How does a small helical protein grip a surface that is part greasy helix and part loop? On this ester cyclase from Dictyobacter, the site is rich in leucine, valine and proline, with charged side chains and backbone polar groups mixed in. A binder has to cover the former while accommodating the latter.

Target sequence: MSSEESKTLAQEYFERLINVHNVAVVDELFDSNIRFHDPAIPGGSISGLDAIKLFFNTFFAAFPDVQFTIEDLLAEDDKVSARFTWRGTHRSTILGIVATHKVVTVPGTNIFHMANNKIVEVRVCMDTLLFVKQLVELPQFG

Starting minibinder, 67 residues: DNKFLREILEVMASGEESVDEILDRIDELLKSLDPESPEGIYLAAVRYLLEVGFDPMEIVDFFRENQ

Co-folded model of the target and the binder:
């Protein structure tokens, strides 16, 4: 894929799936053997369309107001780097952490790999410590 | 008095126990804690960070520096 085509597909991921919380487009955007790596996934990664839909449903339930802002978007051939910040309110259990009702703002980067006008792999790196720190109130330690 | 939290943090800072041993301690405490309490949420968060591979001392230092 050209870098322009790859960049457009990455923009569609954010605009048509992530920022509108519409898991129905997963079948259109992802290869059936998609590999998705994310620190917000138990075990760190999943593969396949059904697993991706389940993860996004869990994530959107946990952060029903979540929005991603794209800060940088760079492409070379079939690869895209997207630097983003996401913000949402924690409203249901995710990663074993029950709803805290805290607002989080978390920077991160996706590396996308594209093939045949589909996303075939996503690697997410986000500031996991910053994410968790925003969810907790420090208990009294005595 | 959150004596049990202090004990977990001391164990994590010491480097004397494996991550699996620390997770076992946390899991036992979580059985008796209200999951919505600050203590329950804190331990669930620490449990998650250990599972994704953060070193126990890094977790302790991070929370101390950002309190």
């Amino acid at each position: 894929m050209s870098s322009e085509e790859s960049k457009t597909l990455a923009q569609e991921y954010f605009e048509r799936l992530i920022n509108v919380h519409n898991v129905a487009v997963v079948d259109e955007l992802f290869d059936s053997n998609i590999r998705f790596h994310d620190p917000a996934i138990p075990g760190g990664s999943i593969s396949g369309l059904d697993a991706i839909k389940l993860f996004f449903n869990t994530f959107f339930a946990a952060f029903p107001d979540v929005q991603f802002t794209i800060e940088d978007l760079l492409a070379e051939d079939d690869k895209v780097s997207a630097r983003f910040t996401w913000r949402g309110t924690h409203r249901s259990t995710i990663l074993g952490i029950v709803a805290t009702h805290k607002v989080v703002t978390v920077p991160g980067t996706n590396i996308f790999h594209m093939a045949n006008n589909k996303i075939v792999e996503v690697r997410v790196c986000m500031d996991t410590l910053l994410f968790v720190k925003q969810l907790v109130e420090l208990p009294q330690f005595g | 008095d959150n004596k049990f939290l202090r004990e977990i943090l001391e164990v994590m800072a010491s480097g004397e126990e494996s991550v699996d041993e620390i997770l076992d301690r946390i899991d036992e405490l979580l059985k008796s804690l209200d999951p919505e309490s600050p203590e329950g949420i804190y331990l669930a968060a620490v449990r998650y960070l250990l599972e994704v591979g953060f070193d126990p001392m890094e977790i302790v230092d991070f929370f101390r520096e950002n309190q």

All structures and binding effects here are computational estimates that only experiments could confirm. Each variant carries one binder mutation and is compared with the parent, the best design so far.

Q: Binder Ala45, in helix 3, lightly brushes the target's Ile97, Val132 and Val136. What does Ala45→Asp do?

A: Predicted affinity decreases sharply, and the model finds no convincing bound arrangement. A carboxylate among these hydrocarbons would probably shed water without gaining a partner.

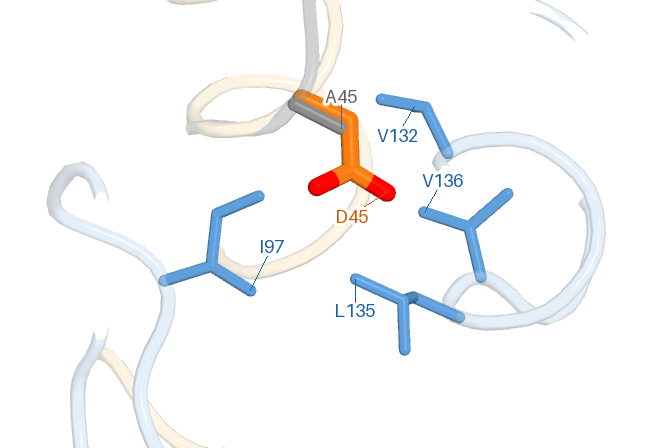
Ala45→Asp on the parent's pose near Ile97, Val132 and Val136, with the old side chain gray, the new one orange and target residues blue. In every panel, a dashed line is a polar contact in that particular model; the text follows the consensus of the predictions, so the two can differ.

Q: How about the opposite charge against the same patch, Ala45→Lys?

A: This variant is far less likely to bind, by the model, and also lacks a reliable pose. Burying a charge of either sign appears costly.

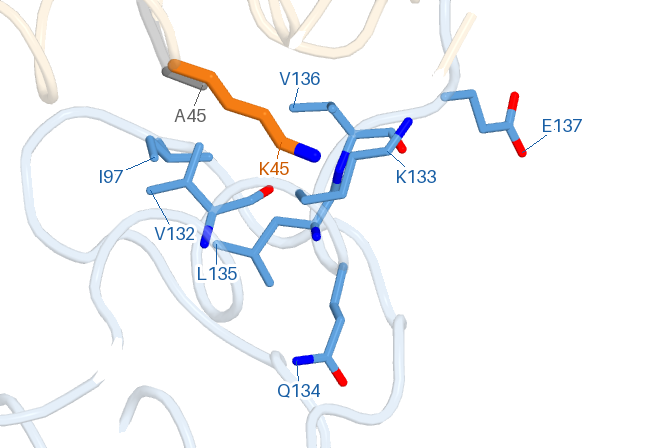
Ala45→Lys on the parent's pose near target Ile97, Val132 and Val136.

Q: Phe62, in binder helix 4, rests against target Leu129 and Lys133. What comes of Phe62→Tyr?

A: Predicted affinity is essentially unchanged. Tyrosine keeps both contacts and hydrogen bonds to the backbone of target Leu130, which may only replace a bond to water.

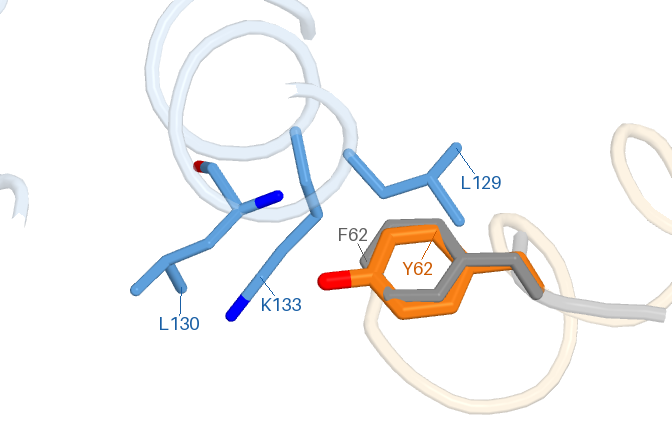
Phe62→Tyr beside target Leu129, Leu130 and Lys133.

Q: The binder ends with Gln67, which lies against target Leu138. What happens with Gln67→Ile?

A: The mutation is computed to be neutral. Isoleucine meets target Gln140 and Phe141 instead, and gains and losses elsewhere seem to balance.

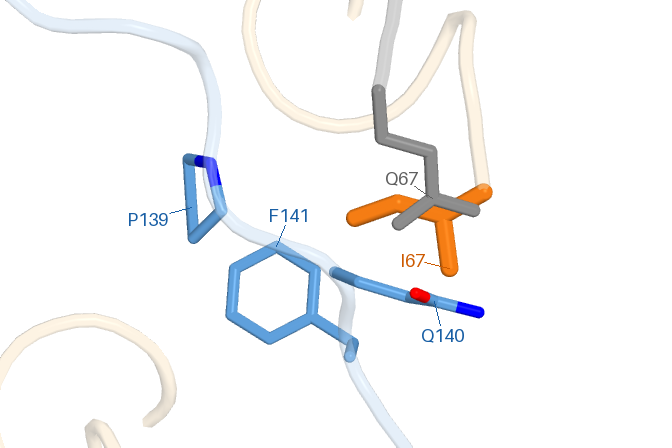
Gln67→Ile near target Gln140 and Phe141, with the parent laid onto the new pose.

Q: What if Phe62→Leu removes the ring facing target Leu129 and Lys133?

A: Predicted binding holds steady. Leucine reaches the same partners, suggesting that aromaticity is optional here.

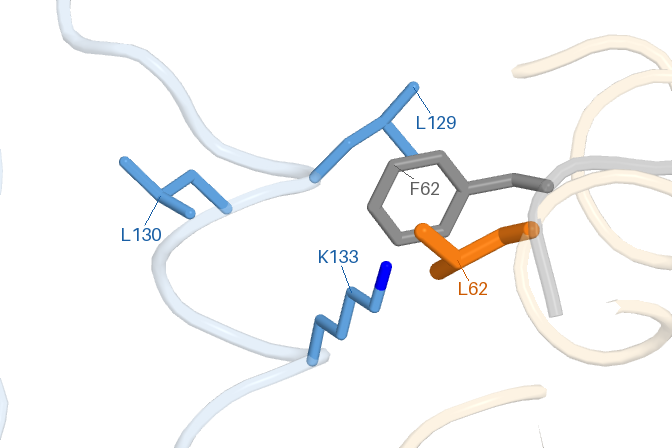
Phe62→Leu beside target Leu129 and Lys133.

Q: Tyr48, in binder helix 3, contacts target Leu95, Thr128 and Val132 and hydrogen bonds to the Pro39 backbone. How does Tyr48→Gln fare?

A: It is predicted to weaken binding greatly. Glutamine retains only the Leu95 contact, probably because a slim, polar side chain cannot fill the ring's space.

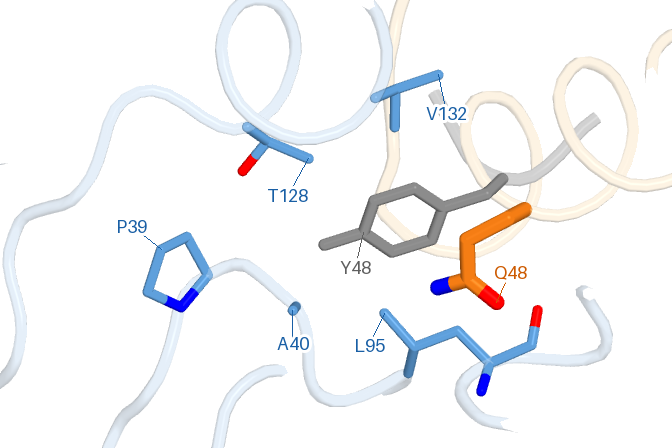
Tyr48→Gln among target Pro39, Leu95, Thr128 and Val132.

Q: Back at the light contact with target Ile97, Val132 and Val136, what does Ala45→Arg bring?

A: It is computed to be strongly unfavorable, with no trustworthy pose. As with aspartate and lysine, charge in a greasy spot is the likely problem, though bulk could contribute.

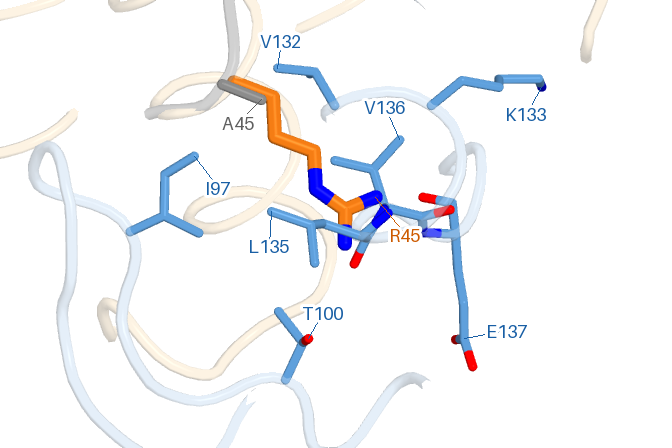
Ala45→Arg on the parent's pose near target Ile97, Val132 and Val136.

Q: Leu9, in binder helix 1, leans on target Phe141. What is the effect of Leu9→Tyr?

A: The model sees little difference. Tyrosine also touches Phe141, so either side chain seems to cover it adequately.

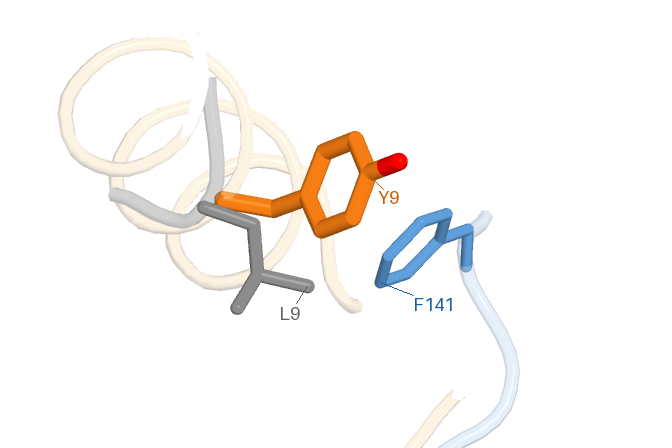
Leu9→Tyr next to target Phe141.

Q: Pro35, in a binder loop, grazes target Val98. Where does Pro35→Met lead?

A: Predicted affinity stays level. Methionine only skims target Gly96 and Val98, probably burying little extra surface.

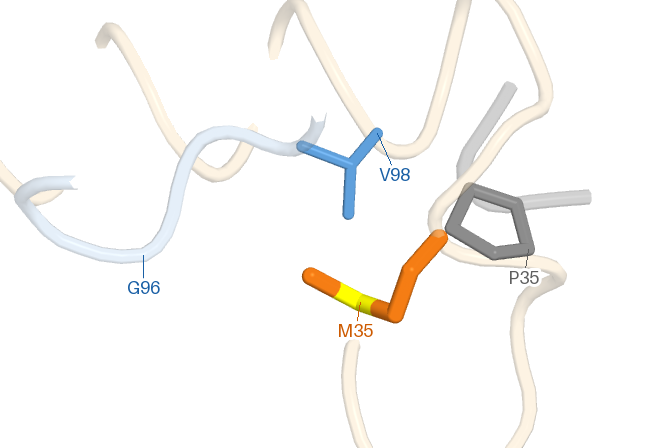
Pro35→Met near target Gly96 and Val98.

Q: Phe63, in binder helix 4, sits against target Val136 and Leu138. What follows from Phe63→Met?

A: The variant is about as likely to bind, by the model. Methionine makes no persistent target contact, so the ring's packing apparently contributes little.

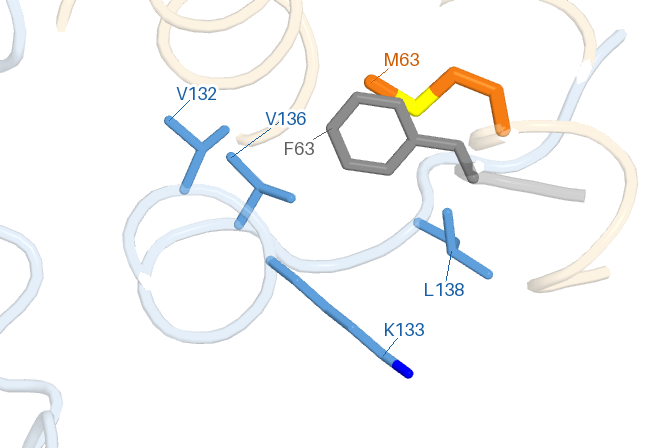
Phe63→Met near target Val136 and Leu138.

Q: And Ala45→Leu, placing an uncharged side chain by target Ile97, Val132 and Val136?

A: This is computed to be neutral, and the parent stays. Leucine settles against Val132. Since a larger side chain can fit, charge looks like the better explanation for the other results at this position.

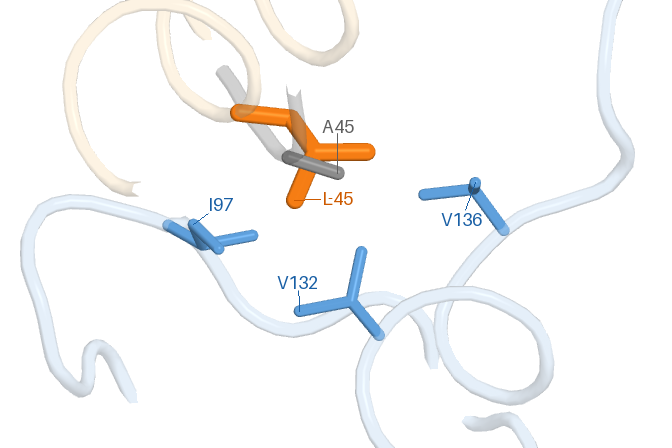
Ala45→Leu among target Ile97, Val132 and Val136.

Q: Tyr42, in binder helix 3, touches target Leu138, Pro139 and Phe141. What does Tyr42→Ala change?

A: Predicted affinity increases, and this variant becomes the parent. Alanine merely grazes target Val136. Elsewhere, binder Asn2 gives up its hydrogen bond to target Gln140 and meets Pro139, binder Arg6 packs against Phe141, and binder Tyr48 shifts its backbone hydrogen bond from Pro39 to Ala40. The contacts do not clearly explain the gain, but removing the ring may let the target's tail settle more comfortably.

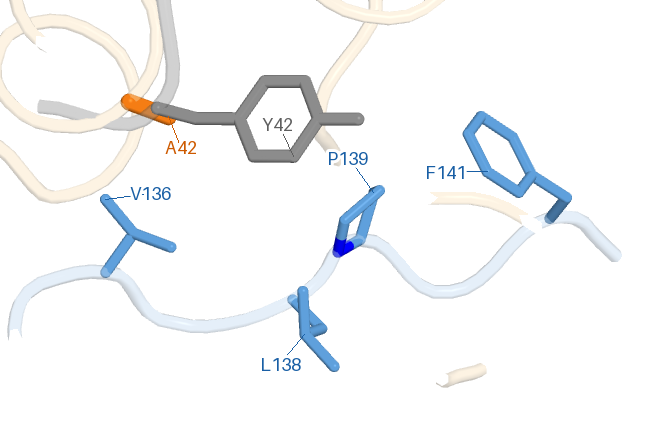
Tyr42→Ala near target Val136, Leu138, Pro139 and Phe141.

Q: In this parent, Asn2 at the binder's N-terminal end contacts target Pro139. How does Asn2→Tyr turn out?

A: It is predicted to strengthen binding and is carried forward alongside Ala42. Tyrosine keeps the Pro139 contact and hydrogen bonds to the backbone of target Glu137, although binder Leu5 loses touch with Pro139. Aromatic rings pair well with proline, and that fit plus the new bond plausibly accounts for the gain.

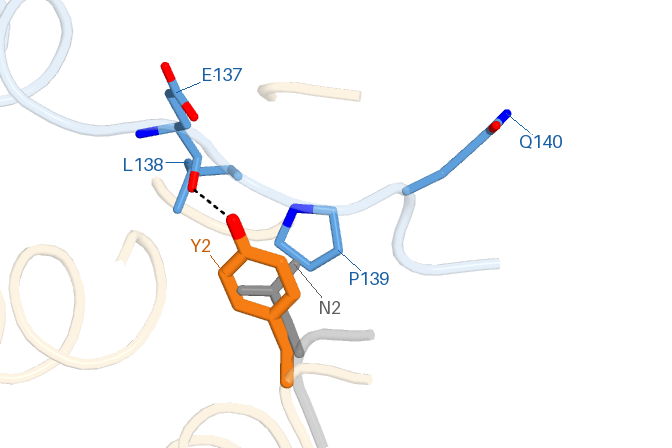
Asn2→Tyr beside target Glu137 and Pro139.

Q: Binder Asn66, near the C-terminus, now both packs against and hydrogen bonds to target Lys133. What about Asn66→Lys?

A: Predicted affinity hardly moves. The new lysine leaves Lys133, perhaps repelled by its like charge, and just brushes target Gln140. The lost bond seems dispensable.

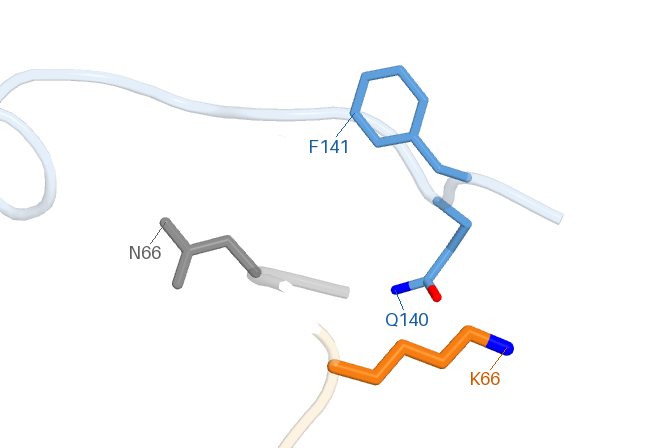
Asn66→Lys near target Gln140 and Phe141, with the parent laid onto the new pose.

Q: Phe54, in the binder loop after helix 3, covers target Thr128 and Leu129. What does Phe54→Ile do?

A: The mutation is computed to be unfavorable. Isoleucine holds no lasting target contact, though binder Leu49 picks up Thr128. The shorter, branched side chain probably lacks the ring's reach.

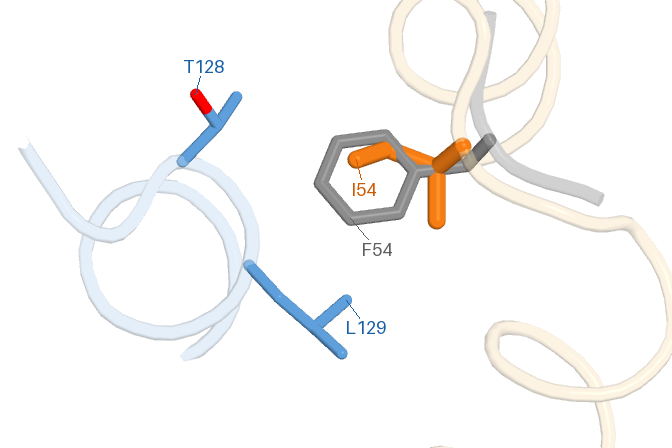
Phe54→Ile near target Thr128 and Leu129.

Q: Binder Tyr48 now contacts target Ala40, Leu95, Thr128 and Val132, and bonds to the Ala40 backbone. What happens when Tyr48→Phe deletes its hydroxyl?

A: Predicted binding is much the same, so the parent keeps tyrosine. Phenylalanine preserves the packing without the hydrogen bond. Together with the glutamine variant, this points to the ring as the important feature.

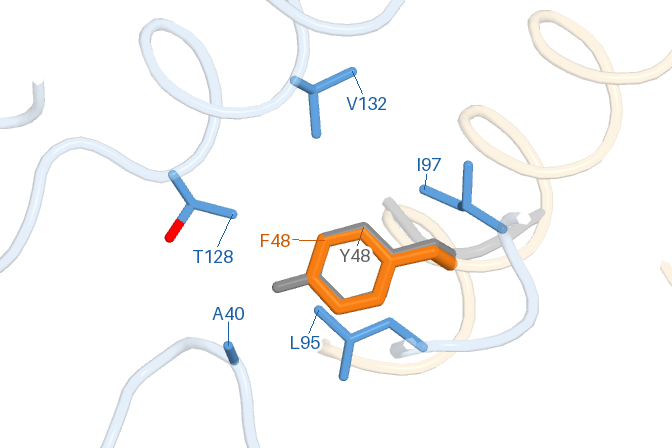
Tyr48→Phe among target Ala40, Leu95, Thr128 and Val132.

Q: How does Phe54→Gln perform against target Thr128 and Leu129?

A: Predicted affinity decreases. Glutamine reaches Leu129 but not Thr128, and binder Asn66 loses its hold on target Lys133. As with isoleucine, binder Leu49 takes up Thr128, yet neither replacement seems to match the ring's broad face.

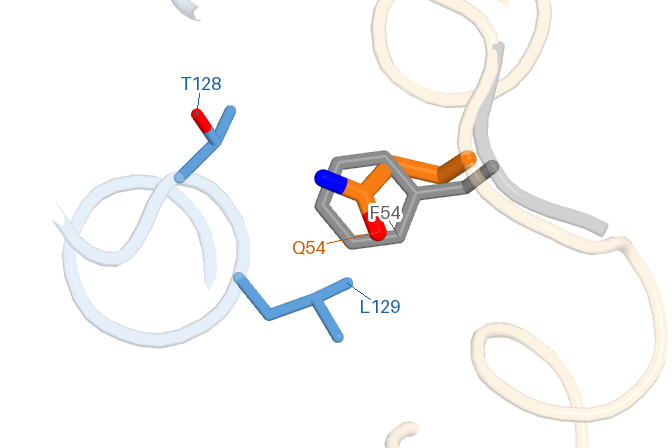
Phe54→Gln near target Thr128 and Leu129.

The best design overall is Tyr42→Ala + Asn2→Tyr. By the model, it is far more likely to bind than the starting design, and its interface is predicted with confidence.

Final sequence: DYKFLREILEVMASGEESVDEILDRIDELLKSLDPESPEGIALAAVRYLLEVGFDPMEIVDFFRENQ

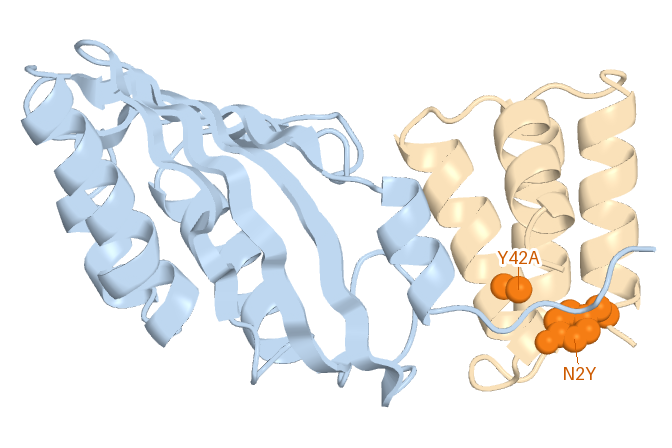
The final complex, with the target pale blue, the binder pale orange and the changed side chains at binder positions 2 and 42 as orange spheres.

For this target, the predictions favor aromatic rings at binder positions 48 and 54. Tyrosine or phenylalanine at 48 fills the space among target Ala40, Leu95, Thr128 and Val132, while phenylalanine at 54 covers Thr128 and Leu129. Along the target's tail, they favor tyrosine at binder position 2, engaging Pro139 and the Glu137 backbone, and a small alanine at 42. Binder position 45 should stay nonpolar, as alanine or leucine.

Binder positions 9, 35, 62, 63, 66 and 67 accept the replacements tried with little predicted effect. The changes to avoid, by the model, are a charge at 45, glutamine at 48, and trading the ring at 54 for isoleucine or glutamine.